The target is the bacterial arsenate-mycothiol transferase ArsC2.

Target sequence: MSENKKRVLILCTGNSCRSQMAEVIWNDLGEGRWEAFSAGSDPSGYVHPMAIELLKEFELPTEGLTSKSITEFDGQEFDLVVTVCDNAKTACPVFPGASRVLHWPFEDPNDAEGSDEDKMKVFRSVADLIRGRIGAYLAKLKDDDCV

Starting binder sequence: QNYKTLEEVLERFLELIKSGGKSDDANVNGWKDEDFQYIVNFFSEENFDIEGFYDKKKKELEIIIFDGDRIYEITGRADKKDSSLVYIKIEEIR

Computed backbone of the complex, before any changes:
């Protein structure tokens, strides 16, 4: 069988929080119909520990997650590109040649202040919003028989 | 001639959205496939939710911009005889 799953590339700046969580959540909710990837325009070089902790609370896999550059995907094709940055002054990363794009701005939970408990509340809030947006999008596609 | 730069057109469209306007349009020359992503980035810098689609073969685009309860649609289509000439329109659709 040479038929591939639909492929989505999720982009932010650092590829340490929002896009990492979105990648894992999309792979889970996509249930074998999607393969999700993530990258950054200026990768931080690490995946945020609170993002990893939250994904474990969701009982989702965290092994092998890496902060990586968009350039690692040069020459690859994606059915969908999603940007999740909320920086109005700096455009989110561009993946050249994408025919279908979404921009879903989310708060950067790395900016959270306070105790670790306070920061984790922000991470959880953002992760819940990401899950909700992905879930809603995928539900629309089921009605359209996998456009 | 009536052609405007893409940047001038997008600035007008942004002002239309911010002022609650209904519609505007323009003709743009020198169109390249990369301009689709430029339009998406222009509005994403304002943190709108955006859904965009571009048919590279037909040089046709559709971009949906969500501004709270209001929704705007940008459509674009190439001239039949010269695909570097694109007609771009914005309309409030809700």
């Amino acid at each position: 069988m040479s038929e591939n799953k639909k492929r989505v590339l999720i982009l932010c700046t650092g590829n340490s929080c929002r896009s990492q969580m979105a990648e894992v959540i999309w792979n889970d909710l996509g249930e074998g119909r999607w393969e999700a990837f993530s990258a950054g325009s200026d990768p931080s070089g690490y995946v945020h520990p609170m993002a990893i902790e939250l994904l474990k609370e969701f009982e989702l896999p965290t092994e092998g997650l890496t902060s990586k550059s968009i350039t690692e995907f040069d020459g690859q094709e994606f059915d969908l590109v999603v940007t999740v940055c909320d920086n109005a002054k700096t455009a989110c990363p561009v993946f050249p040649g994408a025919s279908r794009v979404l921009h879903w701005p989310f708060e950067d939970p790395n900016d959270a202040e306070g105790s670790d408990e306070d920061k984790m509340k922000v991470f959880r809030s953002v992760a819940d919003l990401i899950r909700g947006r992905i879930g809603a999008y995928l539900a629309k596609l089921k009605d359209d028989d996998c456009v | 001639q009536n052609y405007k730069t893409l940047e001038e057109v997008l600035e007008r469209f942004l002002e239309l959205i911010k002022s609650g306007g209904k519609s505007d349009d323009a003709n743009v020359n020198g169109w390249k496939d990369e301009d689709f992503q430029y339009i998406v980035n222009f509005f994403s810098e304002e943190n709108f939710d955006i859904e965009g689609f571009y048919d590279k073969k037909k040089k046709e685009l559709e971009i949906i911009i969500f501004d709270g309860d209001r929704i705007y649609e940008i459509t674009g289509r190439a001239d039949k005889k010269d695909s570097s000439l694109v007609y771009i329109k914005i309309e409030e659709i809700r």

Every structure and binding outcome here is inferred by computation, not observed in an experiment.

## Design 1: position 36

Is glutamate in place of Phe36 a gain, a loss or a wash? In the starting binder, the first incumbent, this ring on the second helix rests against the target's Val101.

Result: A large predicted loss. No reliable binding position emerges, probably because a charged group is a poor partner for the nonpolar valine.

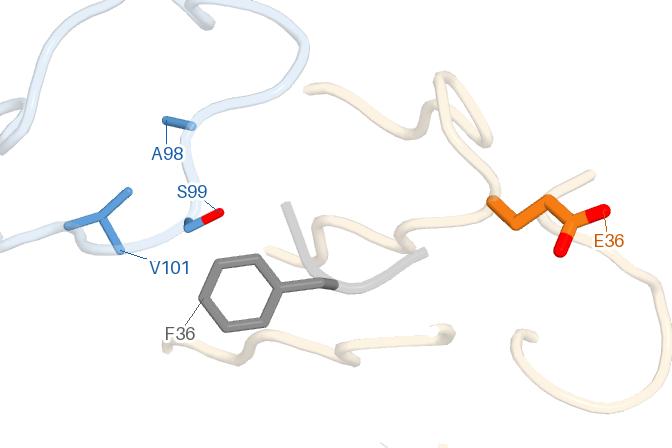
Glutamate (orange) in place of Phe36 (gray), overlaid on the incumbent's pose, with the target's Ala98, Ser99 and Val101 in blue. These views use one predicted model apiece and draw its polar contacts as dashes; the discussion ignores those that don't recur across predictions.

## Design 2: position 40

Does lysine in place of Val40 help or harm? This binder valine, one helical turn along, also touches the target's Val101.

Result: It harms predicted binding greatly. The complex cannot be modelled with confidence, which suggests that a long, charged side chain does not suit this hydrophobic contact.

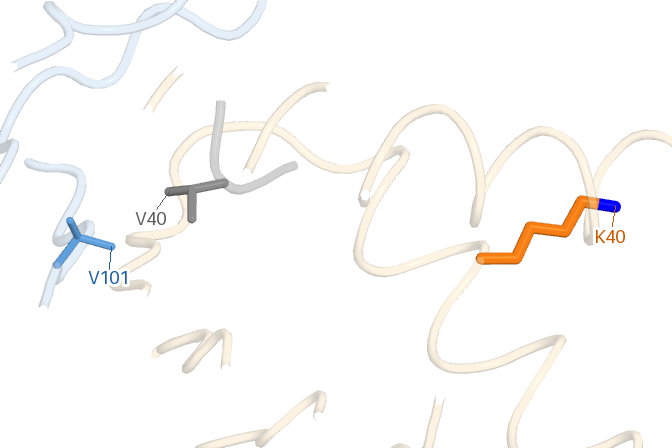
Lysine in place of Val40, overlaid on the incumbent's pose beside the target's Val101.

## Design 3: position 45

What is the call on asparagine in place of Glu45: keep, cut or indifferent? The glutamate, on the binder's second helix, only grazes the target's Asn87.

Result: Keep; predicted binding improves, and this becomes the incumbent. Asn45 settles against the target's Ala91, although the binder's Asn47 loses its contact with the target's Pro105. A shorter, neutral side chain may sit more easily against the loop around Ala91.

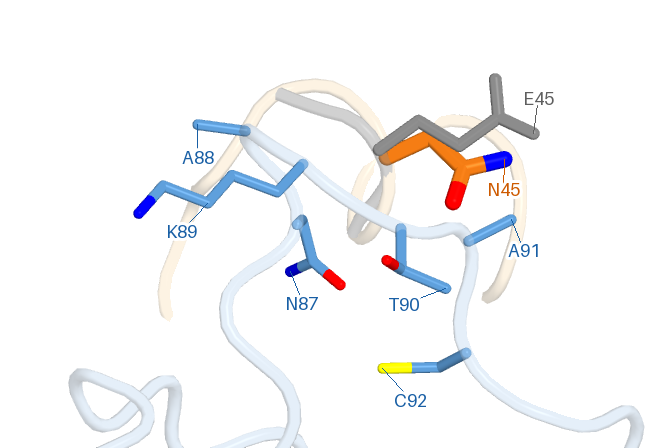
Asparagine in place of Glu45, with the target's Asn87 through Cys92.

## Design 4: position 53

How would glutamate in place of Phe53 alter the interaction? This ring on the binder's second strand lies against the target's Arg100.

Result: It is predicted to weaken it. Glu53 forms a salt bridge with Arg100 and touches the target's Leu102, but the binder sits differently. The charge pair may not repay the loss of a broad ring against the arginine, though the altered pose makes the cause uncertain.

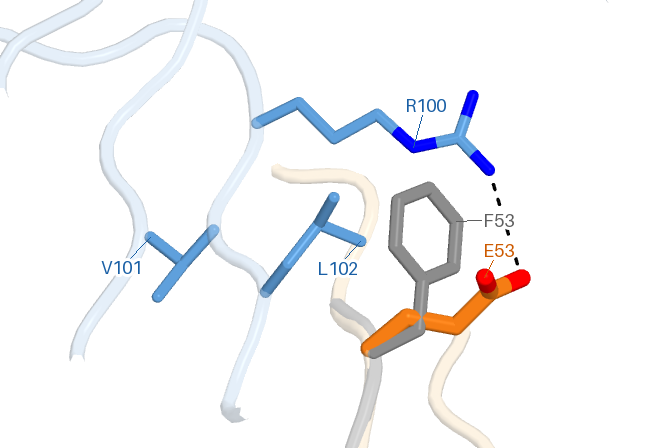
Glutamate in place of Phe53, with the incumbent overlaid on the new pose near the target's Arg100, Val101 and Leu102.

## Design 5: positions 36 and 54

Is a design with isoleucine in place of Phe36 and arginine in place of Tyr54 predicted to bind worse? Phe36 meets the target's Val101, while Tyr54, on the binder's second strand, shares a backbone hydrogen bond with the target's Ser99.

Result: Yes, far worse by prediction, with no dependable arrangement of the complex. Losing either aromatic ring could disturb packing, but the two changes cannot be judged separately.

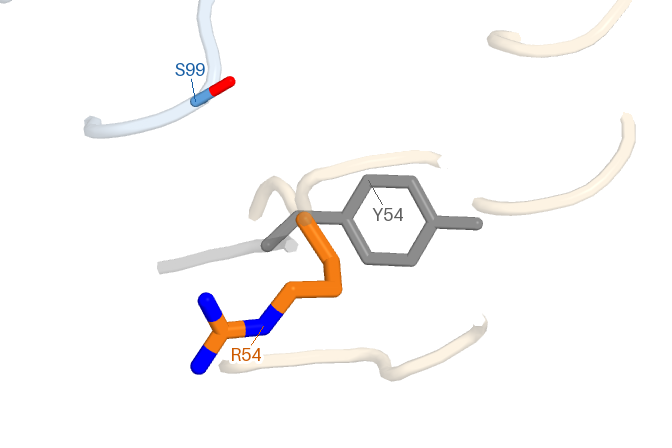
Arginine in place of Tyr54, overlaid on the incumbent's pose beside the target's Ser99.

## Design 6: position 52

Serine in place of Gly52: gain, loss or wash? The glycine lies in the binder's second strand, hydrogen-bonded backbone to backbone with the target's Val101.

Result: A loss, and computed to be a large one. The binder's placement becomes uncertain. Serine can form the same backbone bond in principle, so the likely trouble is a lack of room for its side chain.

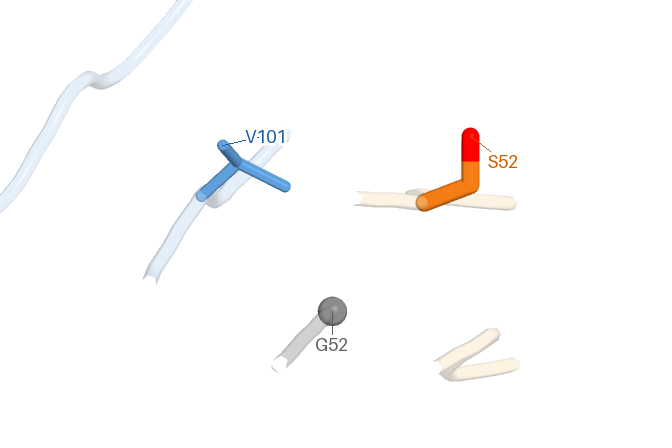
Serine in place of Gly52, overlaid on the incumbent's pose beside the target's Val101.

## Design 7: position 37

Plainly put, does tyrosine in place of Gln37 help or harm? The glutamine reaches from the binder's second helix to Val94 in a target loop.

Result: It does severe harm to predicted binding. No convincing bound structure appears, perhaps because the bulky, rigid ring cannot fit beside that loop.

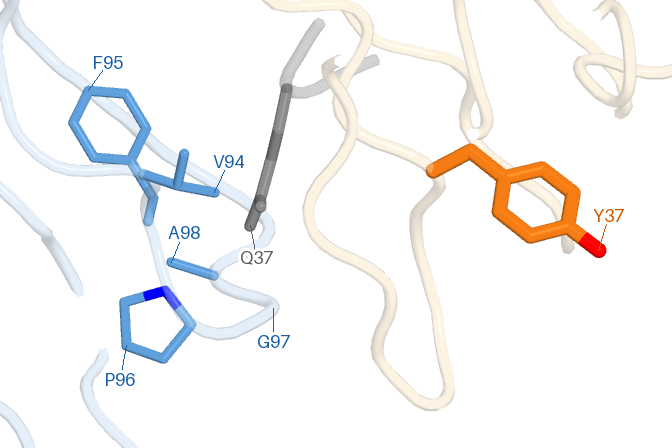
Tyrosine in place of Gln37, overlaid on the incumbent's pose along the target's Val94 through Ala98.

## Design 8: positions 40 and 47

Keep, cut or indifferent on phenylalanine in place of Val40 together with serine in place of Asn47? Val40 contacts the target's Val101, and Asn47, in a binder loop, leans on the target's Asn87.

Result: Cut; modelled binding worsens sharply, and the binder finds no clear seat. Crowding by the larger residue at position 40 is plausible, but the serine could also be responsible.

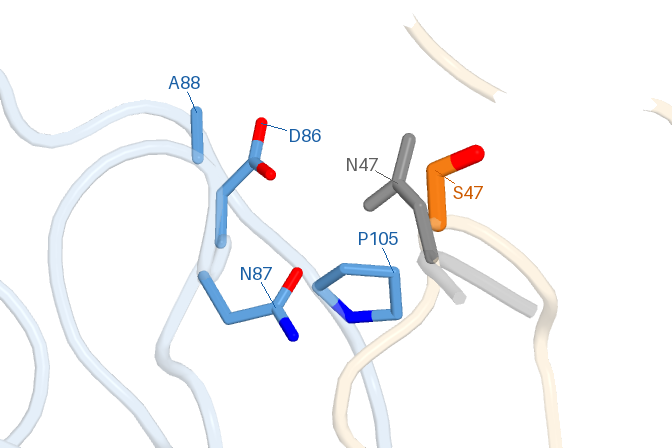
Serine in place of Asn47, with the target's Asp86, Asn87, Ala88 and Pro105.

## Design 9: position 52

How would leucine in place of Gly52 affect the interaction? The glycine's backbone pairs with that of the target's Val101.

Result: It is expected to weaken it greatly. As with serine, no trustworthy pose results. Leucine's bulk probably keeps the two strands from approaching closely enough to pair.

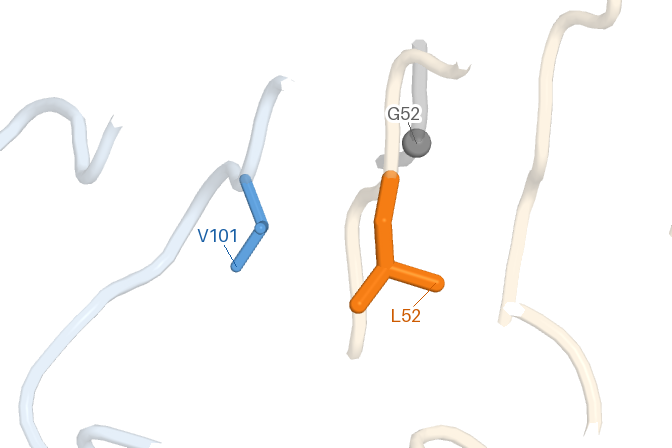
Leucine in place of Gly52, with the target's Val101.

## Design 10: position 51

Is histidine in place of Glu51 expected to make binding worse? In the incumbent, this second-strand glutamate touches the target's Leu102 and forms a salt bridge with its Lys140.

Result: Yes, predicted binding is much worse, and the complex is too uncertain to show new contacts. Histidine lacks the negative charge that complements lysine, and its ring may also fit less well against Leu102.

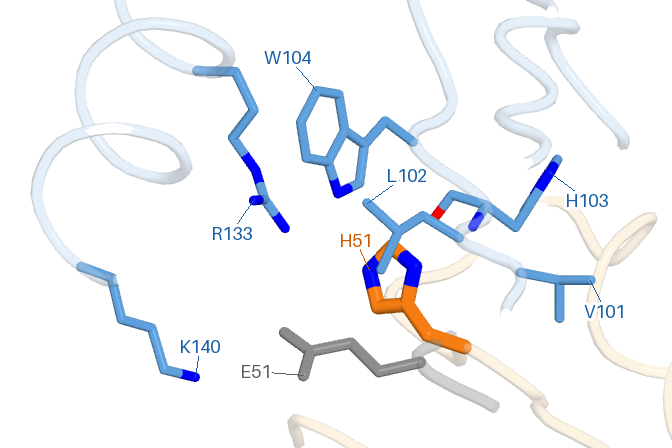
Histidine in place of Glu51, overlaid on the incumbent's pose near the target's Val101 through Trp104, Arg133 and Lys140.

## Design 11: positions 41 and 44

Do glutamine in place of Asn41 and alanine in place of Ser44 add up to a gain, a loss or a wash? Both sit on the binder's second helix. Asn41 just brushes the target's Cys92, while Ser44 touches the target's His103 and uses its own backbone to hydrogen-bond with the target's Asn87.

Result: A predicted gain, and both changes join Asn45 in the incumbent. Gln41 hydrogen-bonds to the backbone of Cys92 and lies against the target's Val94. Ala44 keeps the serine's contacts and adds one with Cys92. The binder's Gln37 also gains a hydrogen bond to the backbone of the target's Ala98. Glutamine's longer reach and alanine's small, helix-favoring side chain may both contribute, but neither is tested alone.

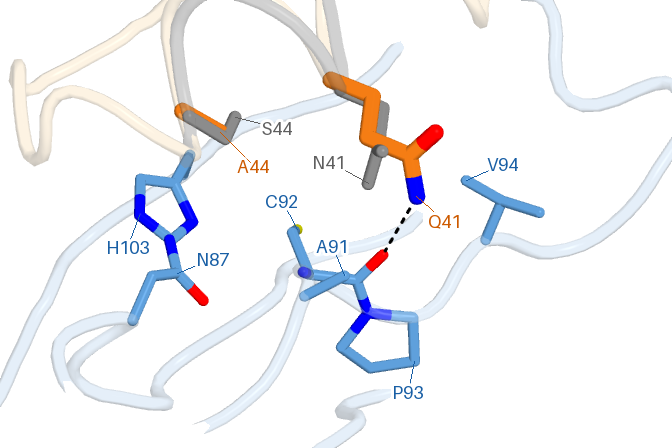
Glutamine in place of Asn41 and alanine in place of Ser44, with target residues including Asn87, Cys92, Val94 and His103.

## Design 12: position 52

Does aspartate in place of Gly52 help or harm? The incumbent's glycine still makes its backbone hydrogen bond with the target's Val101.

Result: It harms computed binding badly, leaving no well-defined complex. Since polar, nonpolar and charged replacements all fare alike, limited space is a likelier cause than charge.

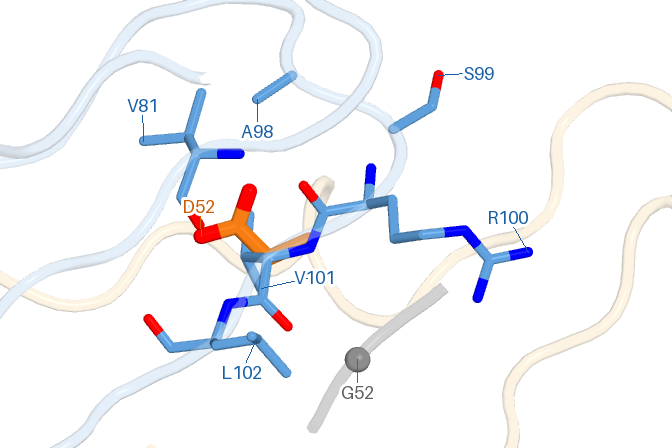
Aspartate in place of Gly52, overlaid on the incumbent's pose near the target's Val81 and Ala98 through Leu102.

## Design 13: position 41

What is the call on tryptophan in place of Gln41: keep, cut or indifferent? The glutamine bonds to the backbone of the target's Cys92 and touches its Val94.

Result: Cut; predicted binding worsens greatly. Trp41 rests against the target's Ala91 and Cys92, but the hydrogen bond and the Val94 contact are gone. Elsewhere, the binder's Gln1 and Asn47 now touch the target's Ala88 and Pro105 respectively, and its Tyr3 hydrogen-bonds to the target's Asp86. These additions apparently cannot make up for glutamine's specific fit to the loop.

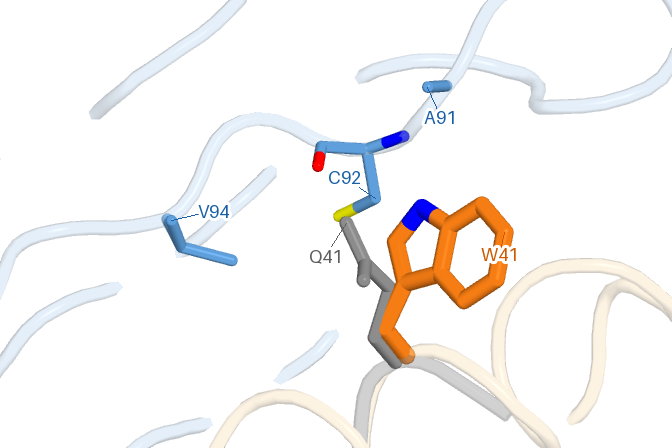
Tryptophan in place of Gln41, with the target's Ala91, Cys92 and Val94.

## Design 14: position 37

What would leucine in place of Gln37 do to the interaction? In the incumbent, this glutamine hydrogen-bonds to the backbone of the target's Ala98.

Result: It is predicted to strengthen it, and the change enters the incumbent. Leu37 gives up the hydrogen bond and nestles against the target's Pro96 and Ala98, while the binder's Phe36 gains contact with the target's Ser99. This largely nonpolar stretch of loop seems to suit a medium-sized hydrophobic side chain, whereas tyrosine is probably too large.

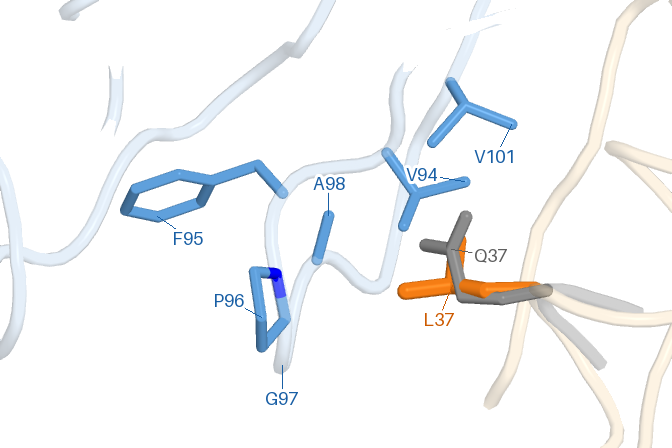
Leucine in place of Gln37, with the target's Val94 through Ala98 and Val101.

## Design 15: position 48

Is the design with tyrosine in place of Phe48 expected to bind worse? This binder loop residue makes only glancing contact with the target's His103 and Pro105.

Result: No, it is predicted to bind about equally, and the incumbent stays. Tyr48 skims the same residues, so its added hydroxyl probably has little to engage.

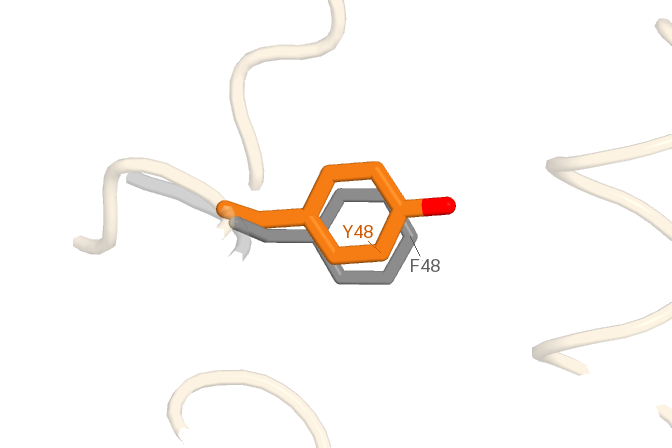
Tyrosine in place of Phe48, with no target residue near enough to be drawn.

## What does this target want from a binder?

The best design overall carries Leu37, Gln41, Ala44 and Asn45. It is predicted to bind far better than the starting binder, and its interface is modelled with confidence.

Final binder sequence: QNYKTLEEVLERFLELIKSGGKSDDANVNGWKDEDFLYIVQFFANENFDIEGFYDKKKKELEIIIFDGDRIYEITGRADKKDSSLVYIKIEEIR

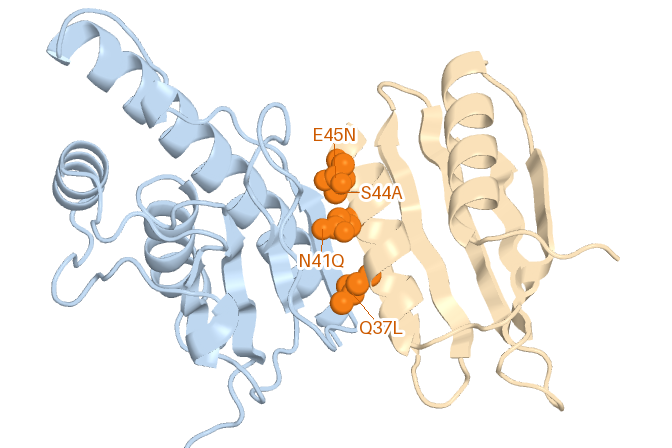
The whole final complex, with the target in pale blue, the binder in pale orange and the side chains that differ from the start as orange spheres.

The predictions favor a binder strand that pairs with a target strand, joining the backbones of Ile50, Gly52 and Tyr54 to the target's His103, Val101 and Ser99. Position 52 appears to need glycine. Along the same binder strand, phenylalanine is preferred to glutamate at 53, beside the target's Arg100. Glutamate is preferred to histidine at 51, although the final model shows it against the target's Leu102 without the Lys140 salt bridge. The binder's Asp49 pairs with the target's Arg133, but no design tests its importance.

On the binder's helix, the predictions favor nonpolar side chains of matching size: Phe36 and Val40 against the target's Val101, and Leu37 against its Pro96 and Ala98. Farther along, they favor Gln41 and Ala44, tested as a pair, and Asn45. In the final model, both neutral amides hydrogen-bond to the backbone of the target's Cys92, and the small alanine touches its Cys92 and His103.

What the predictions disfavor in the binder is glutamate at 36 or lysine at 40, which bring charge to a hydrophobic patch, a large aromatic ring at 37 or 41, and every side chain tried at 52.